# Design review: an antibody Fv against PqqD

The target is the bacterial pyrroloquinoline quinone biosynthesis peptide chaperone PqqD: MPMSEIADAAQPRLAKGVRLHSDSATGKSVLLFPEGIVELNETAHEILVRCDGRTVTEIVQALADDYDADQAAIAIDVRETLAGLEQRKLIDLT

The starting Fv, with heavy chain (HC) and light chain (LC) each numbered sequentially: VH: QVQLLESGGKLVKPGGSLRLSCAASGFDLEYHGAIWIRQAPGKGLEWISYINASGTETIYADSLMGRFTISRDNAKNSLYLQMNSLRTEDTAVYYCARGTIEDSNFERIIEPTPHWGQGTLVTVSS VL: DIVMTQSPLSLPVTPGEPASISCRSSQSLLTESGINLLEWYLQKPGQSPQLLIYLASNRFSGVPDRFSGSGSGTDFTLKISRVEAEDAGVYYCMQVLDLRNTFGGGTKVEIK

Predicted starting complex, target first:
């Protein structure tokens, strides 16, 4: 799904069989899927930990608030990351 | 079902050229890097080339001395290896496979490559 | 390039006995995420290589549980708890830390 087609009300969730795992000693995060891993950058990690039933708008707002950052810039990053993850079948957008 | 099928291997004289093809089916090659691996008769496996999913980055084994070119056509779900200035030591079975590493905007995807083609034999002999 | 060294080069085995194959890399394959980027393959006579183990210790789907991988950093081991006739072939380790994937020289397992 293109970045521009992700609805504000969409509720991203990890796809079936995909799990977020963090190494408590290093703070590094990975997605585990049946045949592989995704090493996550900090942006993707922060987005995914907020994929708990929240809408895209709610995720953007929470990140903007937590990082005291420009909401428009956060929205671009969130949508770009979610589009890439959905394209790779690592999340579902409902 | 996921399949990769190499073709184009044949007998070629030293100094000649040959183009190998690899047709993917059962998955979209455009989302994956791809590699060529070869195996000379009675020898081990040798990685020879990599191309990323978009085709913007290519890497070659130094042993090729710039004589081979990897390419892809994502619209045809296909991978290619152009081999020039062939030498007798290039005699091998050539395999294509999905790459094991792909970069993305969220970092790095690492997955095994369980799907190898059957291979295509290139023989370089006078 | 990362050099992968396998031993032994040849391993004759009686059916039902265990087998152990060593793979050593010239640099650590352990990522900051705690993941070892090593794979094991079996090439049976006349066939393409088939994946056995990924991420050093995970069995690929359909691989019998008599195969196990272990090790970390630079030293890795593939074990077969009880060798069967269909296990004959050449075993290769491959590193996937670098895009320039490199293989070990192979270990030929022969059934006596």

All structures and binding effects here are computed estimates, and none has been tested experimentally.

Design 1. HC His32Tyr, HC Phe106Asn and LC Ile35Thr together are strongly favored by the calculation and become the working design. HC Tyr32 packs against target Arg88, where histidine had no stable contact. In CDR-H3, Phe106 lay against target Val38, Gly84, Leu85 and Leu90. Asn106 keeps the backbone pairing with target Asn41 and adds hydrogen bonds to Asn41 and Thr81, while HC Glu107 takes over contact with Leu85. LC Thr35 still meets target Ile37. The new polar bonds plausibly help, but this design cannot separate the three mutations.

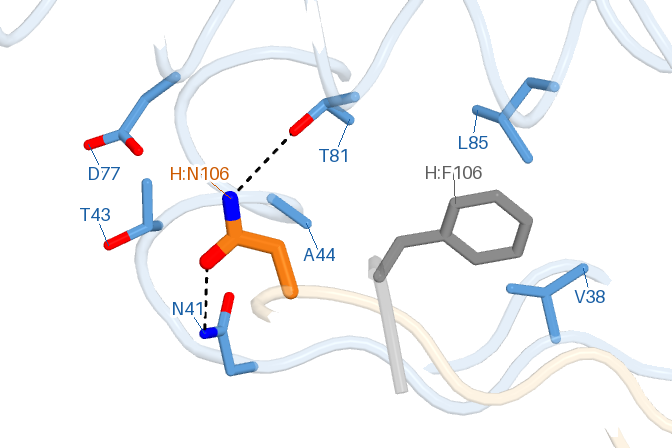
HC Phe106Asn near target Val38, Asn41, Thr81 and Leu85, with the old side chain gray, the new one orange and target residues blue. Here and below, any dashes link polar atoms that lie close in one sampled model; the text goes by what most predictions agree on, which may be fewer bonds.

Design 2. HC Tyr32Pro, Thr58Lys and Asn106Val are strongly disfavored. Pro32 loses target Arg88, and HC position 58 makes no steady contact either way. Val106 packs on target Val38 but has no polar side chain to bond with Asn41 or Thr81. Either loss could explain the decline.

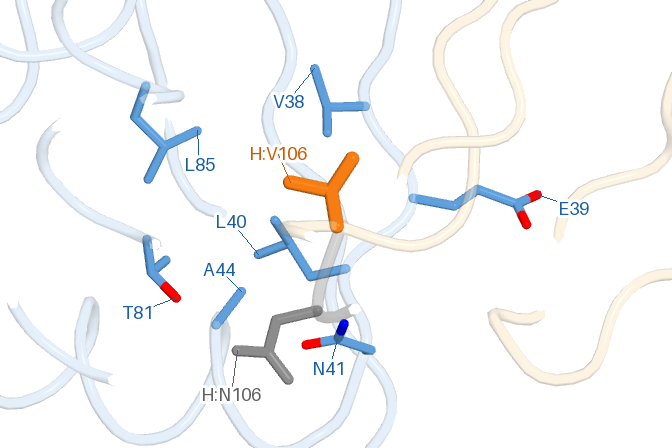
HC Asn106Val beside target Val38, Asn41 and Thr81.

Design 3. The calculation strongly disfavors HC Ile110Trp with Glu111Gln, and gives no reliable binding pose. In the working design, Ile110 pairs backbones with target Ile37 and packs against Ile37 and Glu39, while Glu111 forms a salt bridge with target Arg88. Tryptophan may be too bulky here, and glutamine lacks the charge for that bridge.

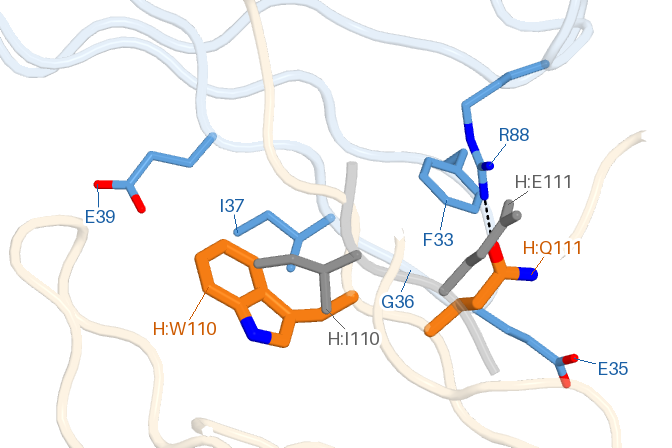
HC Ile110Trp and Glu111Gln with target Phe33, Ile37, Glu39 and Arg88.

Design 4. HC Tyr31Gln, HC Arg108His and LC Glu32Phe are heavily disfavored, leaving the complex uncertain. HC Tyr31 had packed on target Gln87, HC Arg108 had paired with and lain against target Glu39, and LC Glu32 had sat near the like-charged target Asp23. Losing the aromatic ring or the positive charge may outweigh any relief of that repulsion.

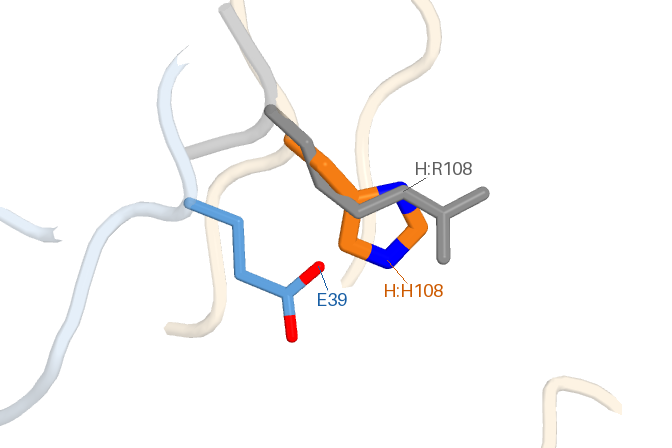
HC Arg108His next to target Glu39.

Design 5. HC Pro112Ala is favored and joins the working design. Proline only packed against target Glu35, whereas alanine forms a backbone-to-backbone hydrogen bond with it. Alanine has the amide hydrogen that proline lacks, which probably lets CDR-H3 extend its pairing along the target. LC Thr31 also gains a hydrogen bond to target Glu39, although HC Glu111 now lies close to the like-charged Glu35.

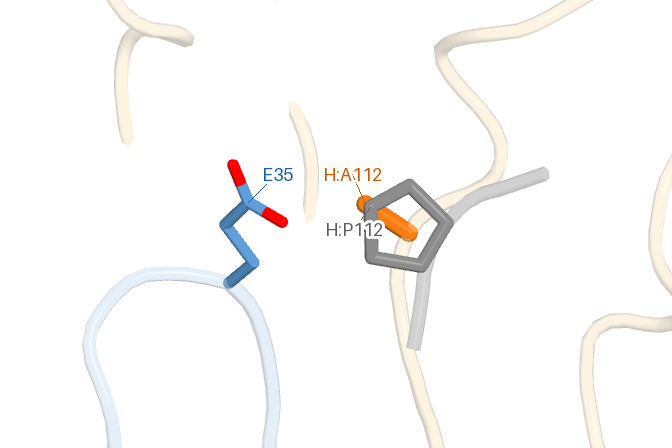
HC Pro112Ala beside target Glu35.

Design 6. HC Glu102Asp, LC Tyr54Trp and LC Leu55Phe come out strongly disfavored. HC position 102 only grazes target Arg88 in either form, and LC Phe55 meets target Gly36 as leucine did. The clearest change is at framework position LC 54, where tryptophan keeps target Glu35 but loses tyrosine's packing and hydrogen bond with Pro34. The bond from LC Thr31 to target Glu39 also goes, suggesting that the larger rings unsettle the light chain's fit.

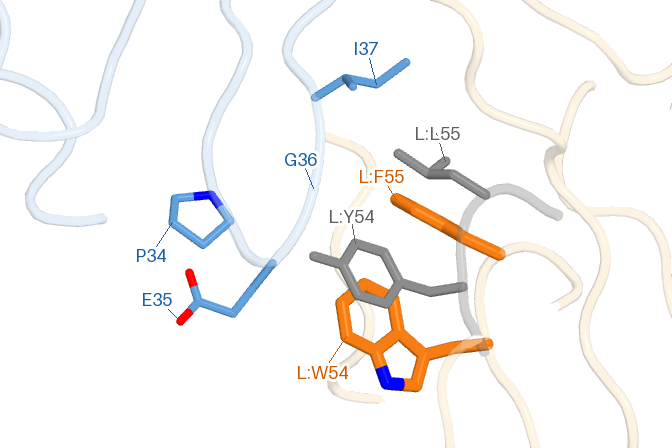
LC Tyr54Trp and Leu55Phe against target Pro34, Glu35, Gly36 and Ile37.

Design 7. LC Thr35Gly is disfavored by the calculation. Threonine rests against target Ile37, and glycine, having no side chain, loses that contact. Some bulk at this CDR-L1 position appears useful for covering the hydrophobic isoleucine.

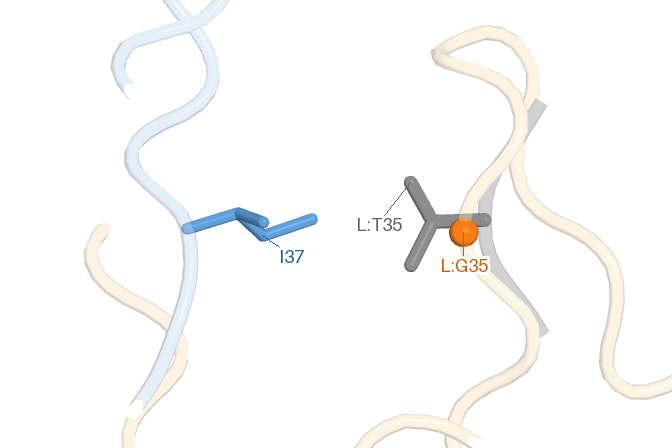
LC Thr35Gly beside target Ile37.

Design 8. HC Ile110Pro with LC Thr31Asp is strongly disfavored, and the model cannot place the Fv with confidence. Proline cannot donate a backbone hydrogen bond, so it probably disrupts pairing with target Ile37. Aspartate would also put a negative charge where LC Thr31 bonded to target Glu39.

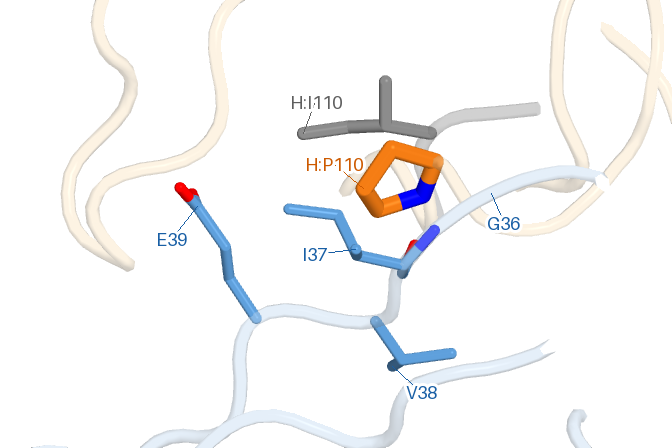
HC Ile110Pro overlaid on the earlier design's pose, with target Ile37, Val38 and Glu39.

Design 9. The calculation strongly disfavors HC Glu111Arg with LC Leu55Phe, finding no dependable pose. Arginine might suit target Glu35, but it replaces the salt bridge to target Arg88 with a likely repulsion. LC Phe55, next to target Gly36, also featured in design 6 and may share responsibility.

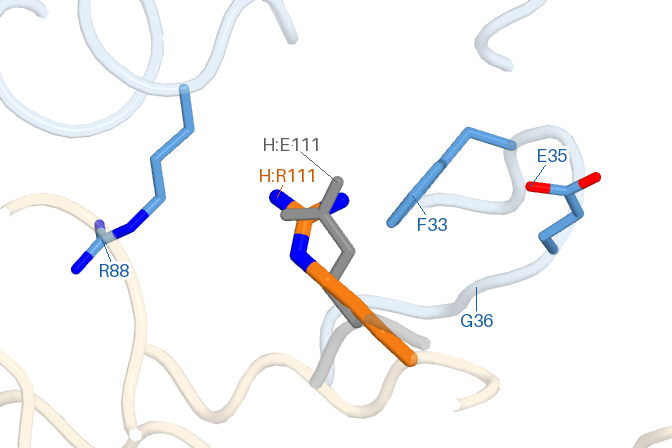
HC Glu111Arg among target Phe33, Glu35 and Arg88.

Design 10. HC Ala112Glu alone is strongly disfavored, with no trustworthy pose. Glutamate could in principle keep alanine's backbone bond to target Glu35, so the side chain is the likely problem. It adds bulk and another negative charge beside both target Glu35 and HC Glu111.

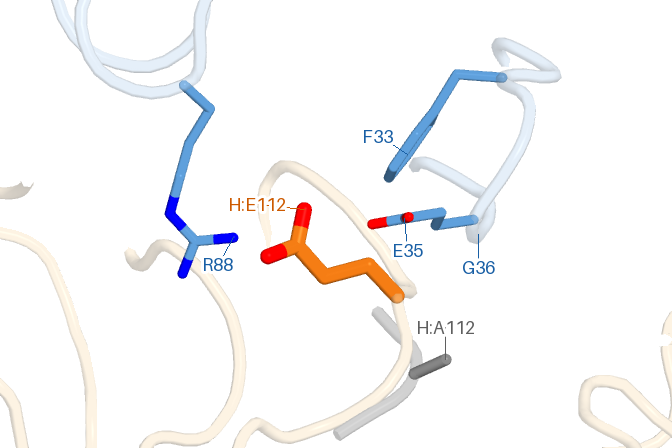
HC Ala112Glu overlaid on the earlier design's pose, near target Phe33, Glu35 and Arg88.

Design 11. HC Tyr31Val and Ile109Pro are heavily disfavored, and the binding mode is unresolved. Valine offers less surface to target Gln87 than tyrosine did. Ile109 packed on target Val38 and Arg88 from between two backbone-paired residues, where proline could distort the loop.

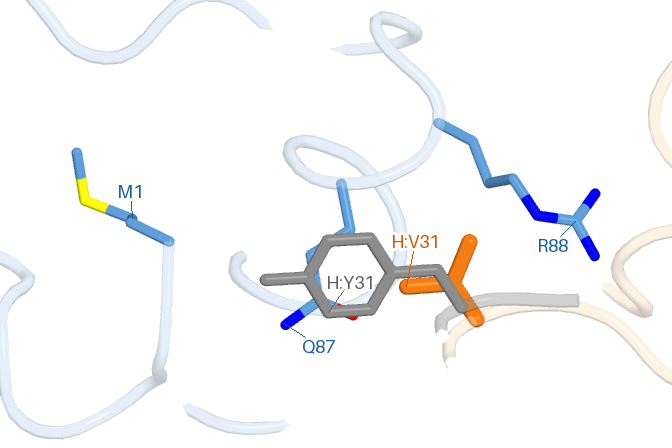
HC Tyr31Val overlaid on the earlier design's pose, with target Met1, Gln87 and Arg88.

Design 12. HC Asn105Thr, HC Arg108Trp and LC Tyr54Gly are strongly disfavored. The Fv adopts a different pose, with HC Trp108 against target Asn41, Ala44 and Thr81 and no longer paired with Glu39. HC Thr105 only brushes target Glu80, which asparagine hydrogen-bonded, and LC Gly54 loses target Pro34 and Glu35. The tryptophan's new packing apparently cannot offset these losses.

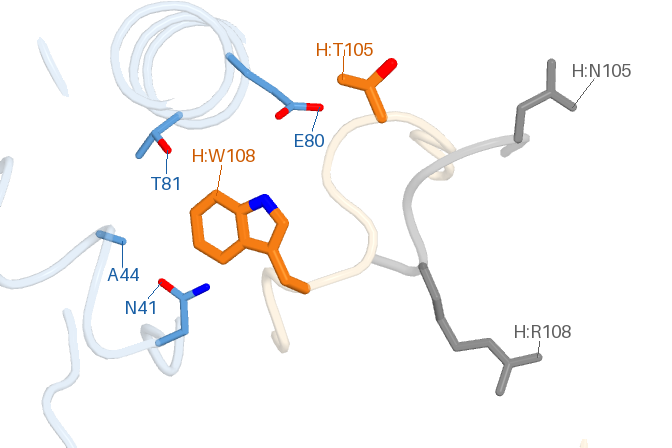
HC Arg108Trp and Asn105Thr near target Asn41, Ala44, Glu80 and Thr81, with the old binder overlaid on the new pose.

Design 13. HC Asn105Ser, LC Tyr54His and LC Leu55Asp are strongly disfavored and yield no credible complex. The shorter serine and histidine may fall short of target Glu80 and Pro34, respectively. Aspartate replaces a nonpolar contact at target Gly36 with a negative charge close to Glu35.

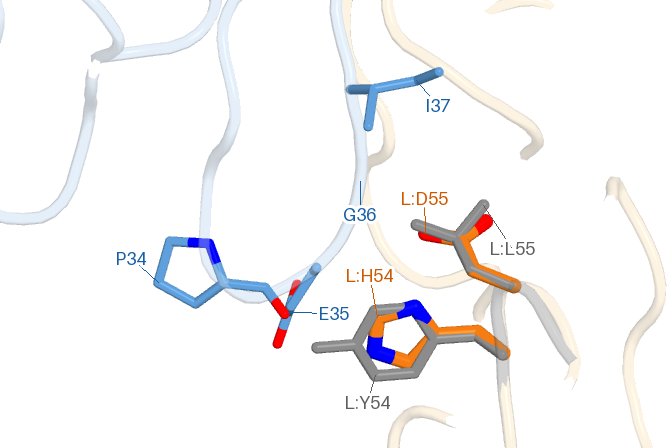
LC Tyr54His and Leu55Asp overlaid on the earlier design's pose, along target Pro34, Glu35, Gly36 and Ile37.

Design 14. The calculation favors HC Glu107Thr with LC Thr31Ser, and both enter the working design. HC Glu107 lay against target Val38, Thr81 and Leu85, while threonine touches only Val38. Removing a charge from this largely nonpolar patch may be worth the lost packing. LC Ser31 keeps the hydrogen bond to target Glu39, and HC Asn105 gains one to target Asp77. Neither mutation is tested alone.

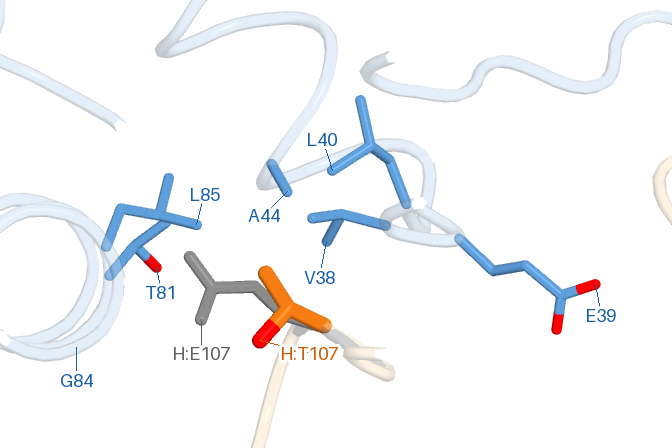
HC Glu107Thr facing target Val38, Thr81 and Leu85.

Design 15. LC Ser33Gly is essentially neutral in the calculation and is not kept. Serine packed on and hydrogen-bonded to target Glu39, whereas glycine only skims target His21 and Val30. LC Ser31 and Thr35 also lose their contacts. Gains elsewhere may compensate: HC Arg108 packs on target Glu39, and HC Asn105 trades target Asp77 for Asn41 and Glu80.

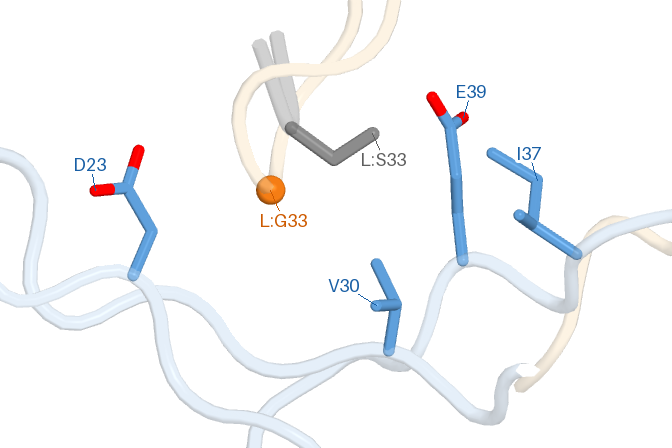
LC Ser33Gly near target Val30, Ile37 and Glu39.

Design 16. HC Asn106Phe and Thr107Glu, which restore two starting residues, are strongly disfavored. Phe106 returns to target Val38, Gly84 and Leu85, keeping the backbone pairing with Asn41 but giving up the other hydrogen bonds to Asn41 and Thr81. Glu107 lies against target Glu39 and Leu40. Since Glu107 was tolerated alongside Asn106 in designs 1 and 5, losing the asparagine is probably the larger cost.

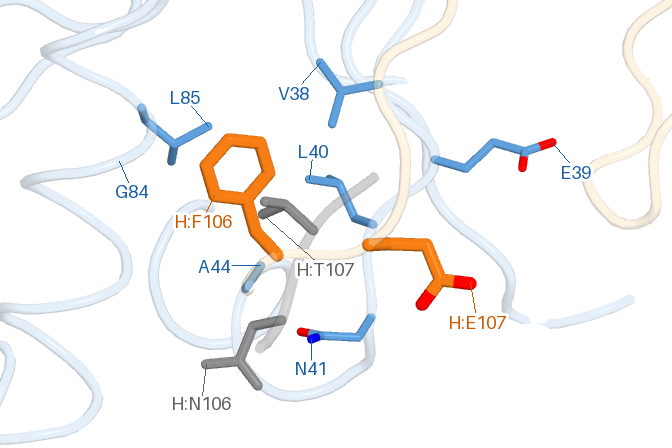
HC Asn106Phe and Thr107Glu with target Val38, Glu39, Leu40, Asn41 and Leu85.

Design 14 is the best overall, strongly favored over the start and with a confidently predicted interface. It carries HC His32Tyr, Phe106Asn, Glu107Thr and Pro112Ala, plus LC Thr31Ser and Ile35Thr.

Its sequence is: VH: QVQLLESGGKLVKPGGSLRLSCAASGFDLEYYGAIWIRQAPGKGLEWISYINASGTETIYADSLMGRFTISRDNAKNSLYLQMNSLRTEDTAVYYCARGTIEDSNNTRIIEATPHWGQGTLVTVSS VL: DIVMTQSPLSLPVTPGEPASISCRSSQSLLSESGTNLLEWYLQKPGQSPQLLIYLASNRFSGVPDRFSGSGSGTDFTLKISRVEAEDAGVYYCMQVLDLRNTFGGGTKVEIK

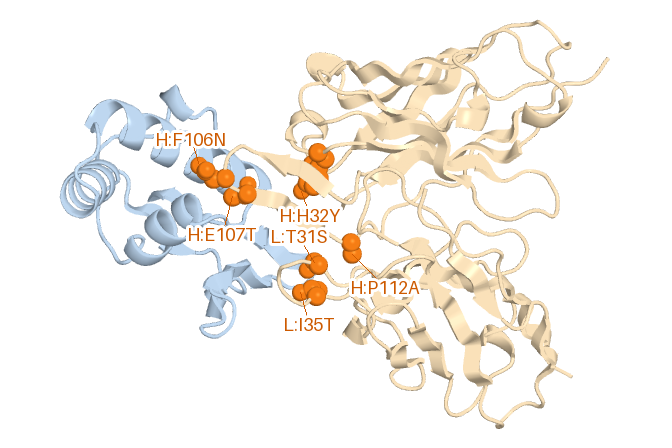
The final complex, with the target pale blue, the binder pale orange and side chains that differ from the start as orange spheres.

The predictions favor a CDR-H3 that runs along PqqD like an added strand, with HC 106, 108, 110 and 112 pairing backbones with target Asn41, Glu39, Ile37 and Glu35. They prefer asparagine at HC 106 for target Asn41 and Thr81, and small, uncharged alanine at HC 112. The preferred design also covers target Val38 with HC Thr107 and Ile109, and surrounds target Arg88 with HC Tyr31, Tyr32 and the negatively charged Glu111. On the light chain, it keeps Tyr54 for target Pro34, a hydroxyl at 31 for target Glu39 and a side chain at 35 for target Ile37, while Ser33 appears dispensable.

The predictions argue against proline in the paired stretch, glutamate at HC 112 and glycine at LC 35. Less certainly, because these mutations come in combinations, they also discourage hydrophobic residues at HC 106, tryptophan at HC 108 or 110, loss of the negative charge at HC 111, larger rings at LC 54 and 55, and new acidic side chains near target Glu35 or Glu39.